An arginine on a loop of the target, flanked by acidic side chains from the binder's first helix, is the landmark of this site. The target is a stress-response A/B barrel domain-containing protein from Gammaproteobacteria, possibly just one domain of it. The starting 71-residue minibinder meets it with two helices, a short strand and a tail ending in tryptophan. All structures and changes in binding described here are computed, and none has been checked by measurement.

Target sequence: MFKRIVLLKSPDAAAVSTLLQELHAFPGQVPGLVAVEVIADSGERSLGFDQGFILTFTDESVLPGWREHPLHAGFRPRLRALCQMLIFDYPHPAPAHQKEDHYAYV

Starting binder: GPPFDPLRIAYAGLEEYADLLEERREAGAADAEEARRAELRDIVDGLRRFLAREGLAPYLRVYADFEDDRW

Co-folded model of the target and the binder:
Amino acid sequence: MFKRIVLLKSPDAAAVSTLLQELHAFPGQVPGLVAVEVIADSGERSLGFDQGFILTFTDESVLPGWREHPLHAGFRPRLRALCQMLIFDYPHPAPAHQKEDHYAYV
Amino acid sequence: GPPFDPLRIAYAGLEEYADLLEERREAGAADAEEARRAELRDIVDGLRRFLAREGLAPYLRVYADFEDDRW
């Protein structure tokens, strides 16, 4: 699996919440996008990045098609008009060579 | 150690940067949009340093929307 977290900062939280509901229709229509999660629980002192979503892809090779997909291409400029975005990309599960840090891969 | 939870790691990085930002950025910027973009660039740089410090840079990449216009 390959996962993407998008954290969003916006002066218009209600508009963002409405727009993020459209993402629930994307699984099953976007090849290799298997799940969408709208983030319900933000962290403490997030610098205003209080909203977001998580995309789950079958693998990283899906991303070129995702970047070009009409649903994403229609969604992306509307989200960008509302928000600043931080994007976090990671393989799931992580590669096995990670041995020491504060976080264990479960 | 705690389970690998990238969402919680992302928020931990933002919280740590929030402490640093309050210490360093007491002077306001004149242009609010330019200030927001500069701040976002600084946040990304701080998060990358945080992830490197925690040994997570090989597993968790962070970038801002302006670094990849077609993410």

Every swap is made in the binder. Each trial is compared with the parent, the best design up to that point, which stays in place unless a trial improves on it.

Problem: Binder E15, in the first helix, rests against that arginine, target R45. What does E15I do?

Solution: The swap is predicted to be neutral. Isoleucine still packs on R45, suggesting that this contact needs no negative charge. Nearby, binder R8 loses its bonds to target D41.

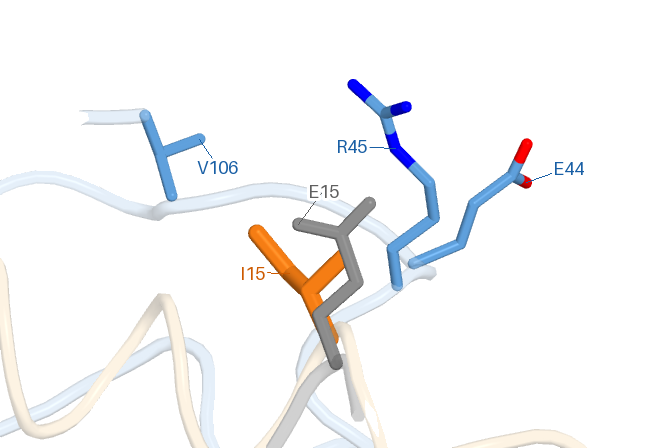
E15I beside target E44, R45 and V106, with the old side chain gray, the new one orange and target residues blue. Dashes in these pictures mark polar contacts in a single prediction; the text goes by what most predictions agree on, which may be fewer bonds.

Problem: Binder R8, in the same helix, forms a salt bridge and a hydrogen bond with target D41. How does the charge reversal R8E fare?

Solution: By the model, the design is about as likely to bind as before. Glutamate finds no lasting partner, so the link to D41 appears dispensable.

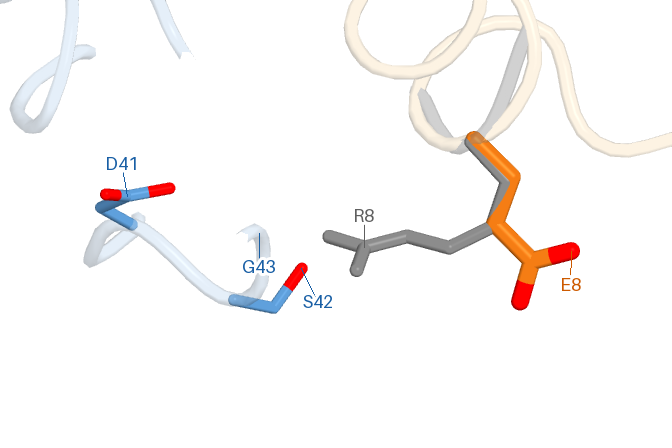
R8E with target D41, S42 and G43.

Problem: Binder P3, in the opening loop, only grazes target A104. What comes of P3W?

Solution: It is expected neither to help nor to hurt. The tryptophan makes no stable contact, and a large ring presumably adds little without a surface to cover.

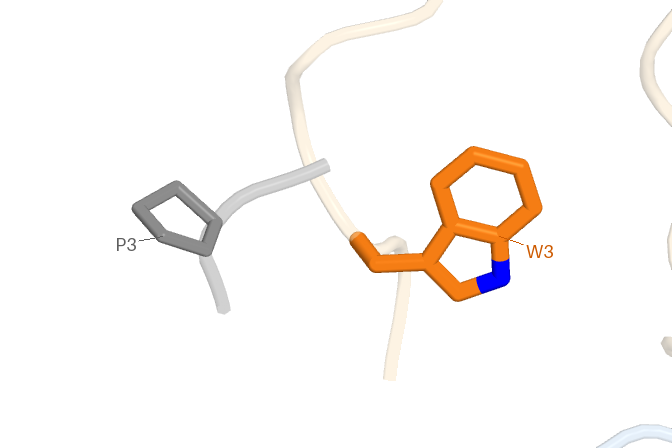
P3W, with the old binder overlaid on the new pose and no target residue near enough to draw.

Problem: Binder E26 lies in the loop between the helices and has no regular contact with the target. What is the effect of E26P?

Solution: This swap is predicted to improve binding, and the design becomes the parent. Proline makes no steady contact either, so the contacts do not explain the gain. Its ring restricts the backbone and may help hold the helices in position.

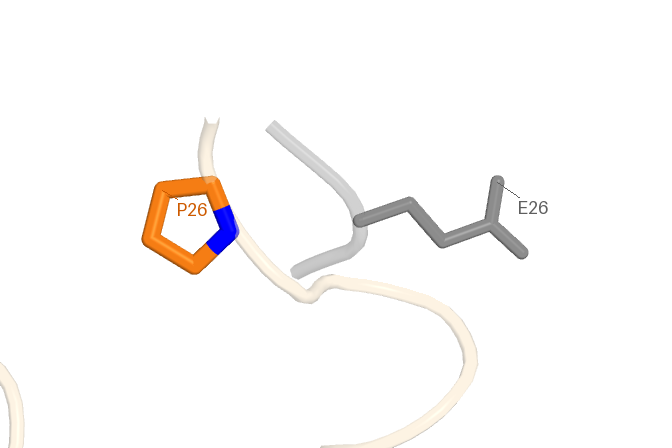
E26P, with the old binder overlaid and no target residue within drawing range.

Problem: In the binder's helices, L14 packs on target S46, L21 brushes target L47, and I43 packs on target L47 and L86. Its strand residue Y63 hydrogen-bonds to target R4 and lies against I87. What follows from L14F, L21F, I43N and Y63G together?

Solution: The set is predicted to be strongly deleterious. Both phenylalanines add packing and G63 keeps the backbone pairing, but N43 leaves the target leucines and only skims target F49. A polar amide probably suits this oily patch poorly, and glycine may loosen the strand, though no swap is isolated.

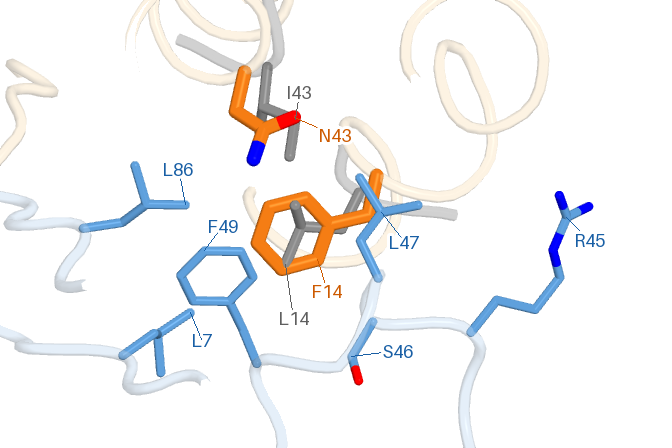
L14F and I43N among target L7, R45, S46, L47, F49 and L86.

Problem: Binder L7 packs on target I5 and I39, while loop residues G55 and L56 lie by target H102 and Y103. The terminal W71 nestles among target F53, H72, R76, L79, M85 and I87. How do L7K, G55S, L56D and W71F fare?

Solution: The model makes this design far less likely to bind. K7 gains salt bridges to target E37 and D41, but S55, D56 and F71 have no steady contacts, and the tail loses other bonds too. The vacated tryptophan pocket is a plausible cause, although the other swaps may contribute.

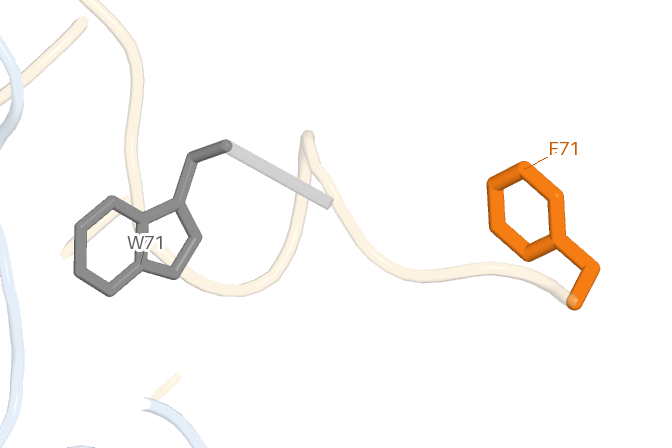
W71F, with the old binder overlaid and no target residue close enough to show.

Problem: Along the binder's first helix, A10 touches target F88, Y11 covers target L7, S42, G43 and S46, L14 meets S46, and A18 meets target R45 and L47. What happens with A10V, Y11A, L14E and A18S?

Solution: Together they are expected to hurt. E14 forms a salt bridge with R45, but V10 and A11 make only glancing contacts, S18 makes none that lasts, and the binder shifts. The new charge pair apparently cannot make up for a helix face that fits less closely.

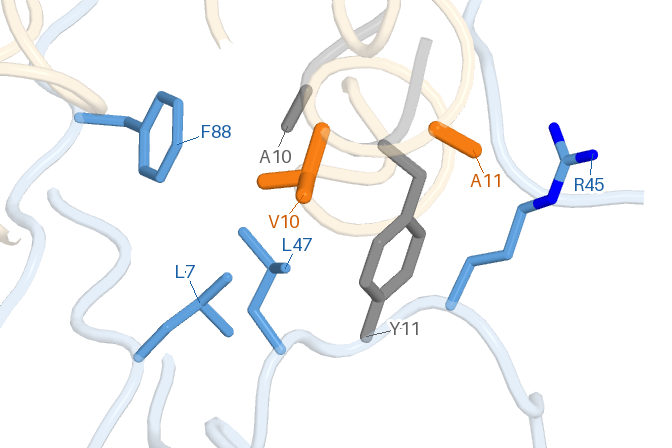
Y11A and A10V with target L7, R45, L47 and F88, the old binder overlaid on the new pose.

Problem: Binder Y59, in the loop before the strand, touches target P95, H97 and Y103, and Y63 contacts target R4 and I87. In the tail, D69 bonds through its backbone to target R76 and R80, while R70 pairs with target E68 but sits near the like-charged R76. What do Y59R, Y63F, D69E and R70V do?

Solution: The combination is predicted to be neutral. R59 makes only light contacts, F63 retains the strand pairing, and the backbones of E69 and V70 bond to target R67. These positions seem adaptable, though gains and losses could be cancelling.

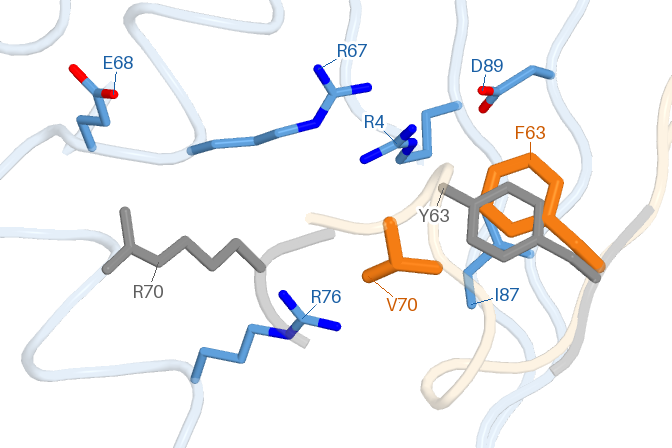
Y63F and R70V with target R4, R67, E68, R76, I87 and D89.

Problem: Binder A10 sits on target F88, L40 on target F49 and L86, and I43 on target L47 and L86. D69 links the tail to target R76 and R80. What is the result of A10K, L40M, I43T and D69W?

Solution: They are predicted to impair binding severely. K10 and M40 still pack, but T43 loses target L47, and W69 gives up the backbone bonds for a faint contact with target R67. Lysine and threonine may be too polar for this hydrophobic surface, but the blame cannot be assigned to one swap.

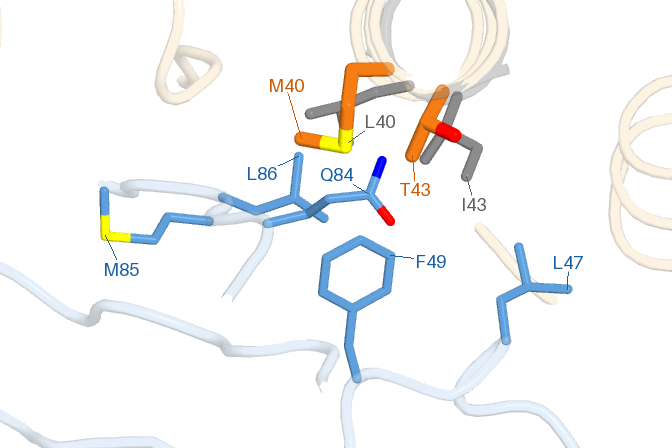
L40M and I43T against target L47, F49, Q84, M85 and L86.

Problem: Binder L40, in the second helix, packs on target F49 and L86. What does L40Y do alone?

Solution: The design is less likely to bind, by the model. Tyrosine adds packing on target Q84 and M85 and hydrogen-bonds to the M85 backbone, while binder D65 loses its own backbone bond to M85. The larger side chain seems to compete with the pairing at the end of the strand, so more contact need not mean a better fit.

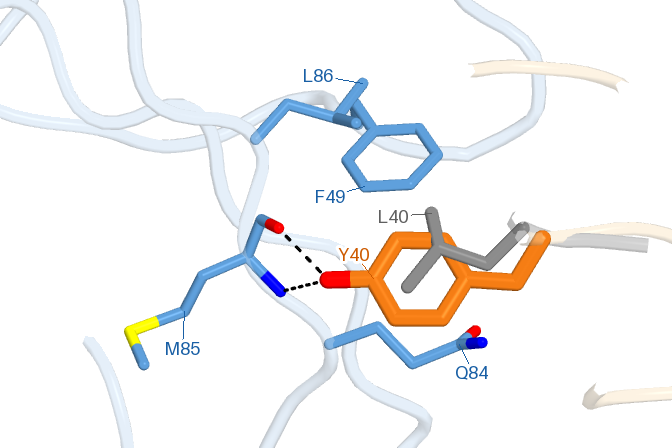
L40Y with target F49, Q84, M85 and L86.

Problem: The backbone of binder D69 hydrogen-bonds to target R76 and R80. How does D69P affect the design?

Solution: Predicted binding is essentially unchanged. Proline keeps the bond to R80, and binder D65 gains a salt bridge to that arginine. The aspartate side chain appears unnecessary here.

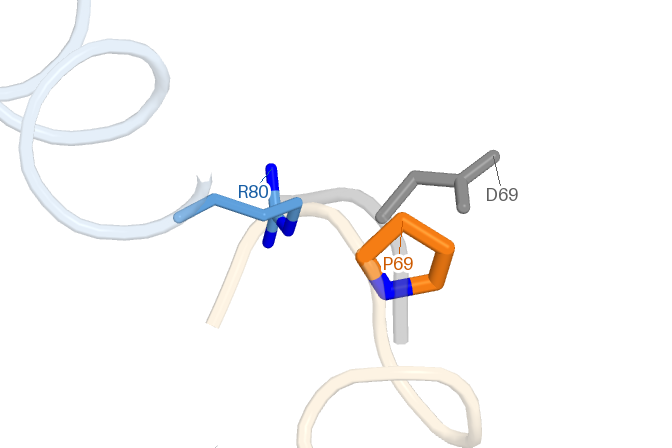
D69P beside target R80.

Problem: Binder Y11 spreads over target L7, S42, G43 and S46. What comes of Y11R?

Solution: The swap is expected to make little difference. Arginine only brushes target I39, S42 and G43, while binder P2 and I9 pick up target Y103. The ring seems replaceable by a long side chain, perhaps because contacts elsewhere compensate.

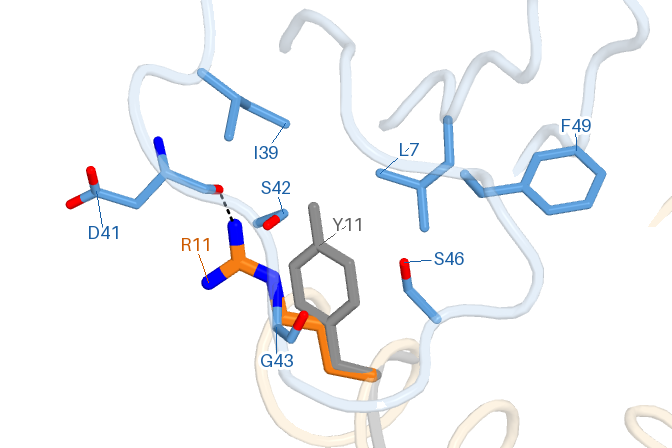
Y11R with target L7, I39, D41, S42, G43, S46 and F49.

Problem: Binder Y63 hydrogen-bonds to target R4, packs on target I87 and pairs with the I87 backbone. What is the effect of Y63T?

Solution: It is predicted to be neutral. Only the backbone pairing survives at this position. Threonine is well suited to strands, and that pairing probably matters more than the ring's contacts.

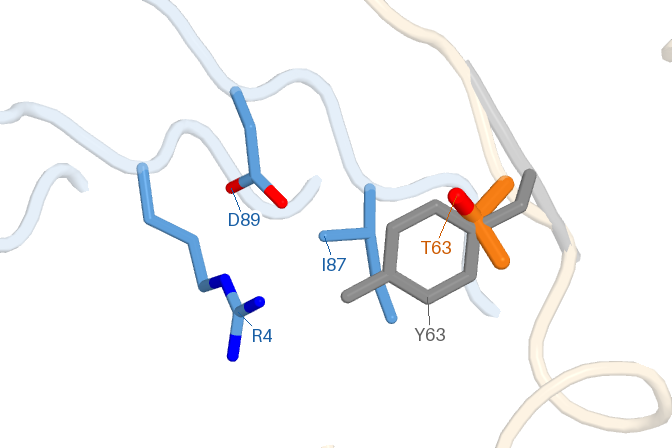
Y63T with target R4, I87 and D89.

Problem: Binder I43 packs on target L47 and L86, and L56 on target Y103. In the strand, R61 forms a backbone bond and a salt bridge with target D89, and V62 rests on target F88. How do I43F, L56Y, R61H and V62E fare?

Solution: The design is much less likely to bind, by the model, which cannot place it reliably on the target. There are thus no new contacts to interpret. A charge facing F88 or crowding at position 43 could be responsible, but both are conjecture.

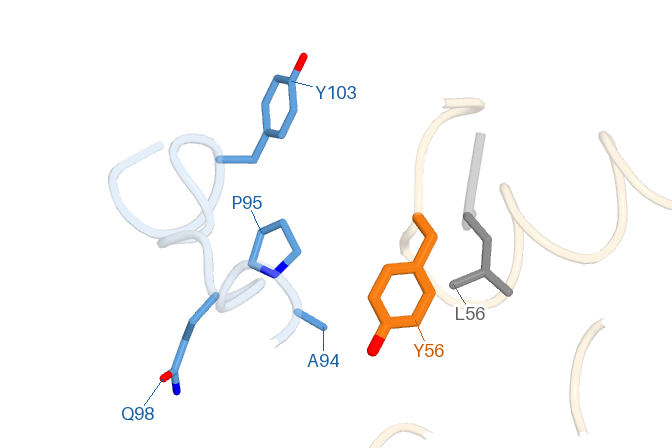
L56Y with target A94, P95, Q98 and Y103.

Problem: Binder R70 packs on target R67, E68 and R76, attracted to the glutamate but close to R76's positive charge. What does R70G do?

Solution: No real change in binding is predicted. Glycine only grazes target R67, H72 and R76. Losing the salt bridge may be offset by relief of the repulsion.

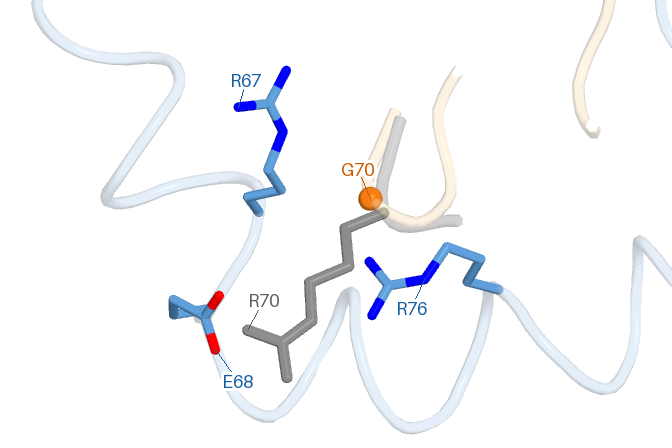
R70G with target R67, E68 and R76.

Problem: In the parent, binder E15 lies near the like-charged target E44. Y63 contacts target R4 and I87, D69 bonds to target R76 and R80, and R70 sits against target R67, E68 and R76. What follows from E15R, Y63T, D69P and R70G together?

Solution: The set is predicted to be beneficial, and this design becomes the parent. R15 packs on target R45, T63 keeps the strand pairing, and the backbones of P69 and G70 bond to R80 and R76 respectively. Binder W71 also reaches target F75.

Removing like-charge pairs and reseating the tail may both contribute. The last three swaps are each predicted to be neutral alone, but E15R is not tested separately, so the gain belongs to the combination.

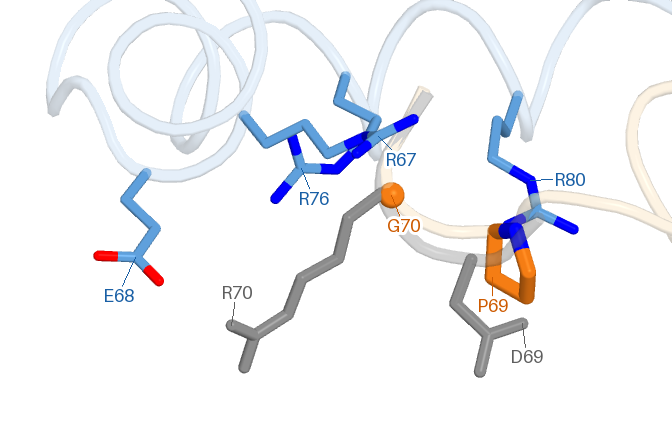
R70G and D69P with target R67, E68, R76 and R80.

Problem: Binder F4 touches target A94, L7 packs on target I5 and I39, E39 forms a salt bridge with target K9, and W71 fills its pocket. What happens with F4G, L7P, E39F and W71I?

Solution: These swaps are expected to hurt. G4 loses contact, P7 keeps only I5, and F39 cannot form the salt bridge. I71 touches target R4, I87 and R80 but leaves most of the pocket. Isoleucine is probably too small there, and proline may also disturb the first helix.

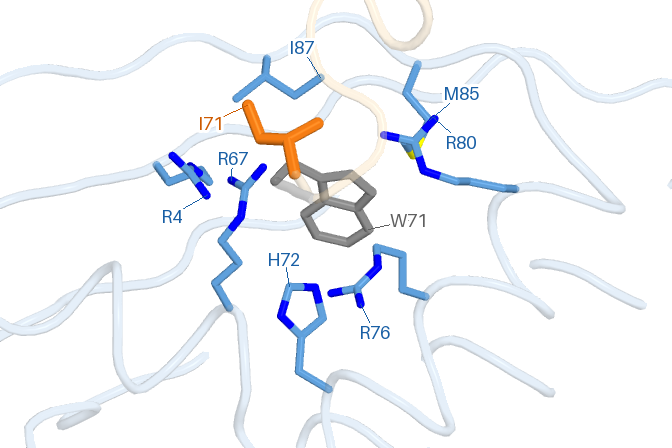
W71I with target R4, R67, H72, R76, R80, M85 and I87.

Problem: Binder F4 rests on target A94 and P6 on target Y90. Binder A12 has no steady partner, and F66 just reaches target R80. What do F4R, P6Q, A12L and F66L do?

Solution: They are predicted to impair binding greatly. R4 of the binder gains salt bridges to target E37 and D41, Q6 stays on Y90, L12 brushes target Y103, and L66 has no lasting contact. Packing on target Y105 and binder D65's backbone bond to target M85 are lost. These changes hardly explain so large a drop, and the phenylalanines or proline may also support the binder's own shape.

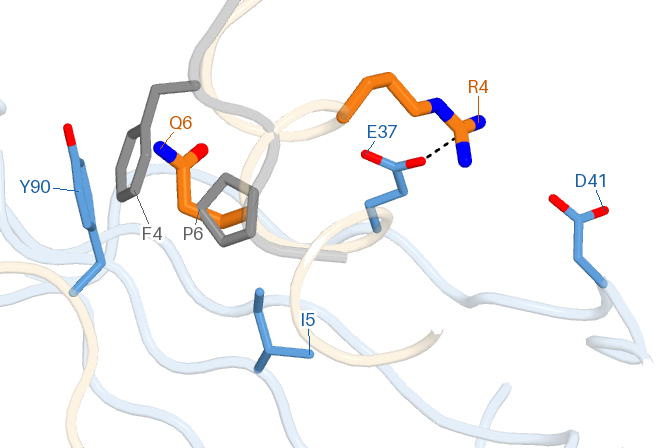
F4R and P6Q with target I5, E37, D41 and Y90, the old binder overlaid on the new pose.

The best design overall carries E26P from the fourth trial and E15R, Y63T, D69P and R70G from the sixteenth. By the model, it is more likely to bind than the starting design, and its interface is predicted with confidence.

Final binder: GPPFDPLRIAYAGLREYADLLEERRPAGAADAEEARRAELRDIVDGLRRFLAREGLAPYLRVTADFEDPGW

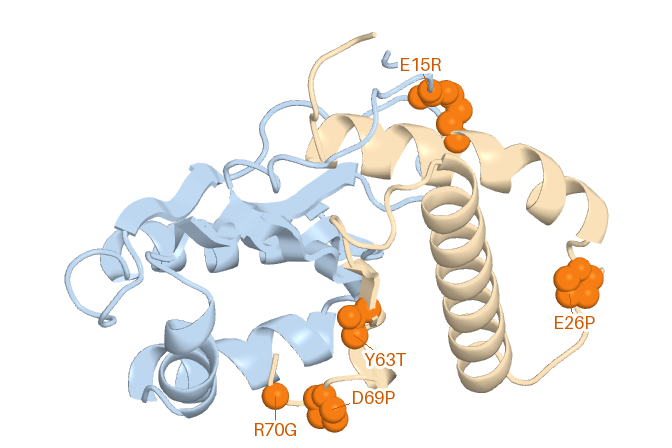
The final complex, with the target pale blue, the binder pale orange and side chains that differ from the start as orange spheres.

The predictions favor a binder that pairs its backbone with target M85, I87 and D89 through positions 65, 63 and 61, and covers target L47, F49, L86 and F88 with nonpolar side chains. That means leucine rather than tyrosine at binder position 40 and, on the evidence of grouped swaps, keeping A10, L14, I43 and V62. Grouped swaps also favor tryptophan at 71, filling the pocket around target F53, F75, L79 and M85.

Binder positions 8, 11, 15 and 63 appear more forgiving. The predictions favor proline at 26 and, as a set, arginine at 15, threonine at 63 and a proline-glycine pair before the tryptophan. They disfavor polar groups on the hydrophobic patch, bulk that disrupts the strand pairing, and new salt bridges gained at the expense of packing.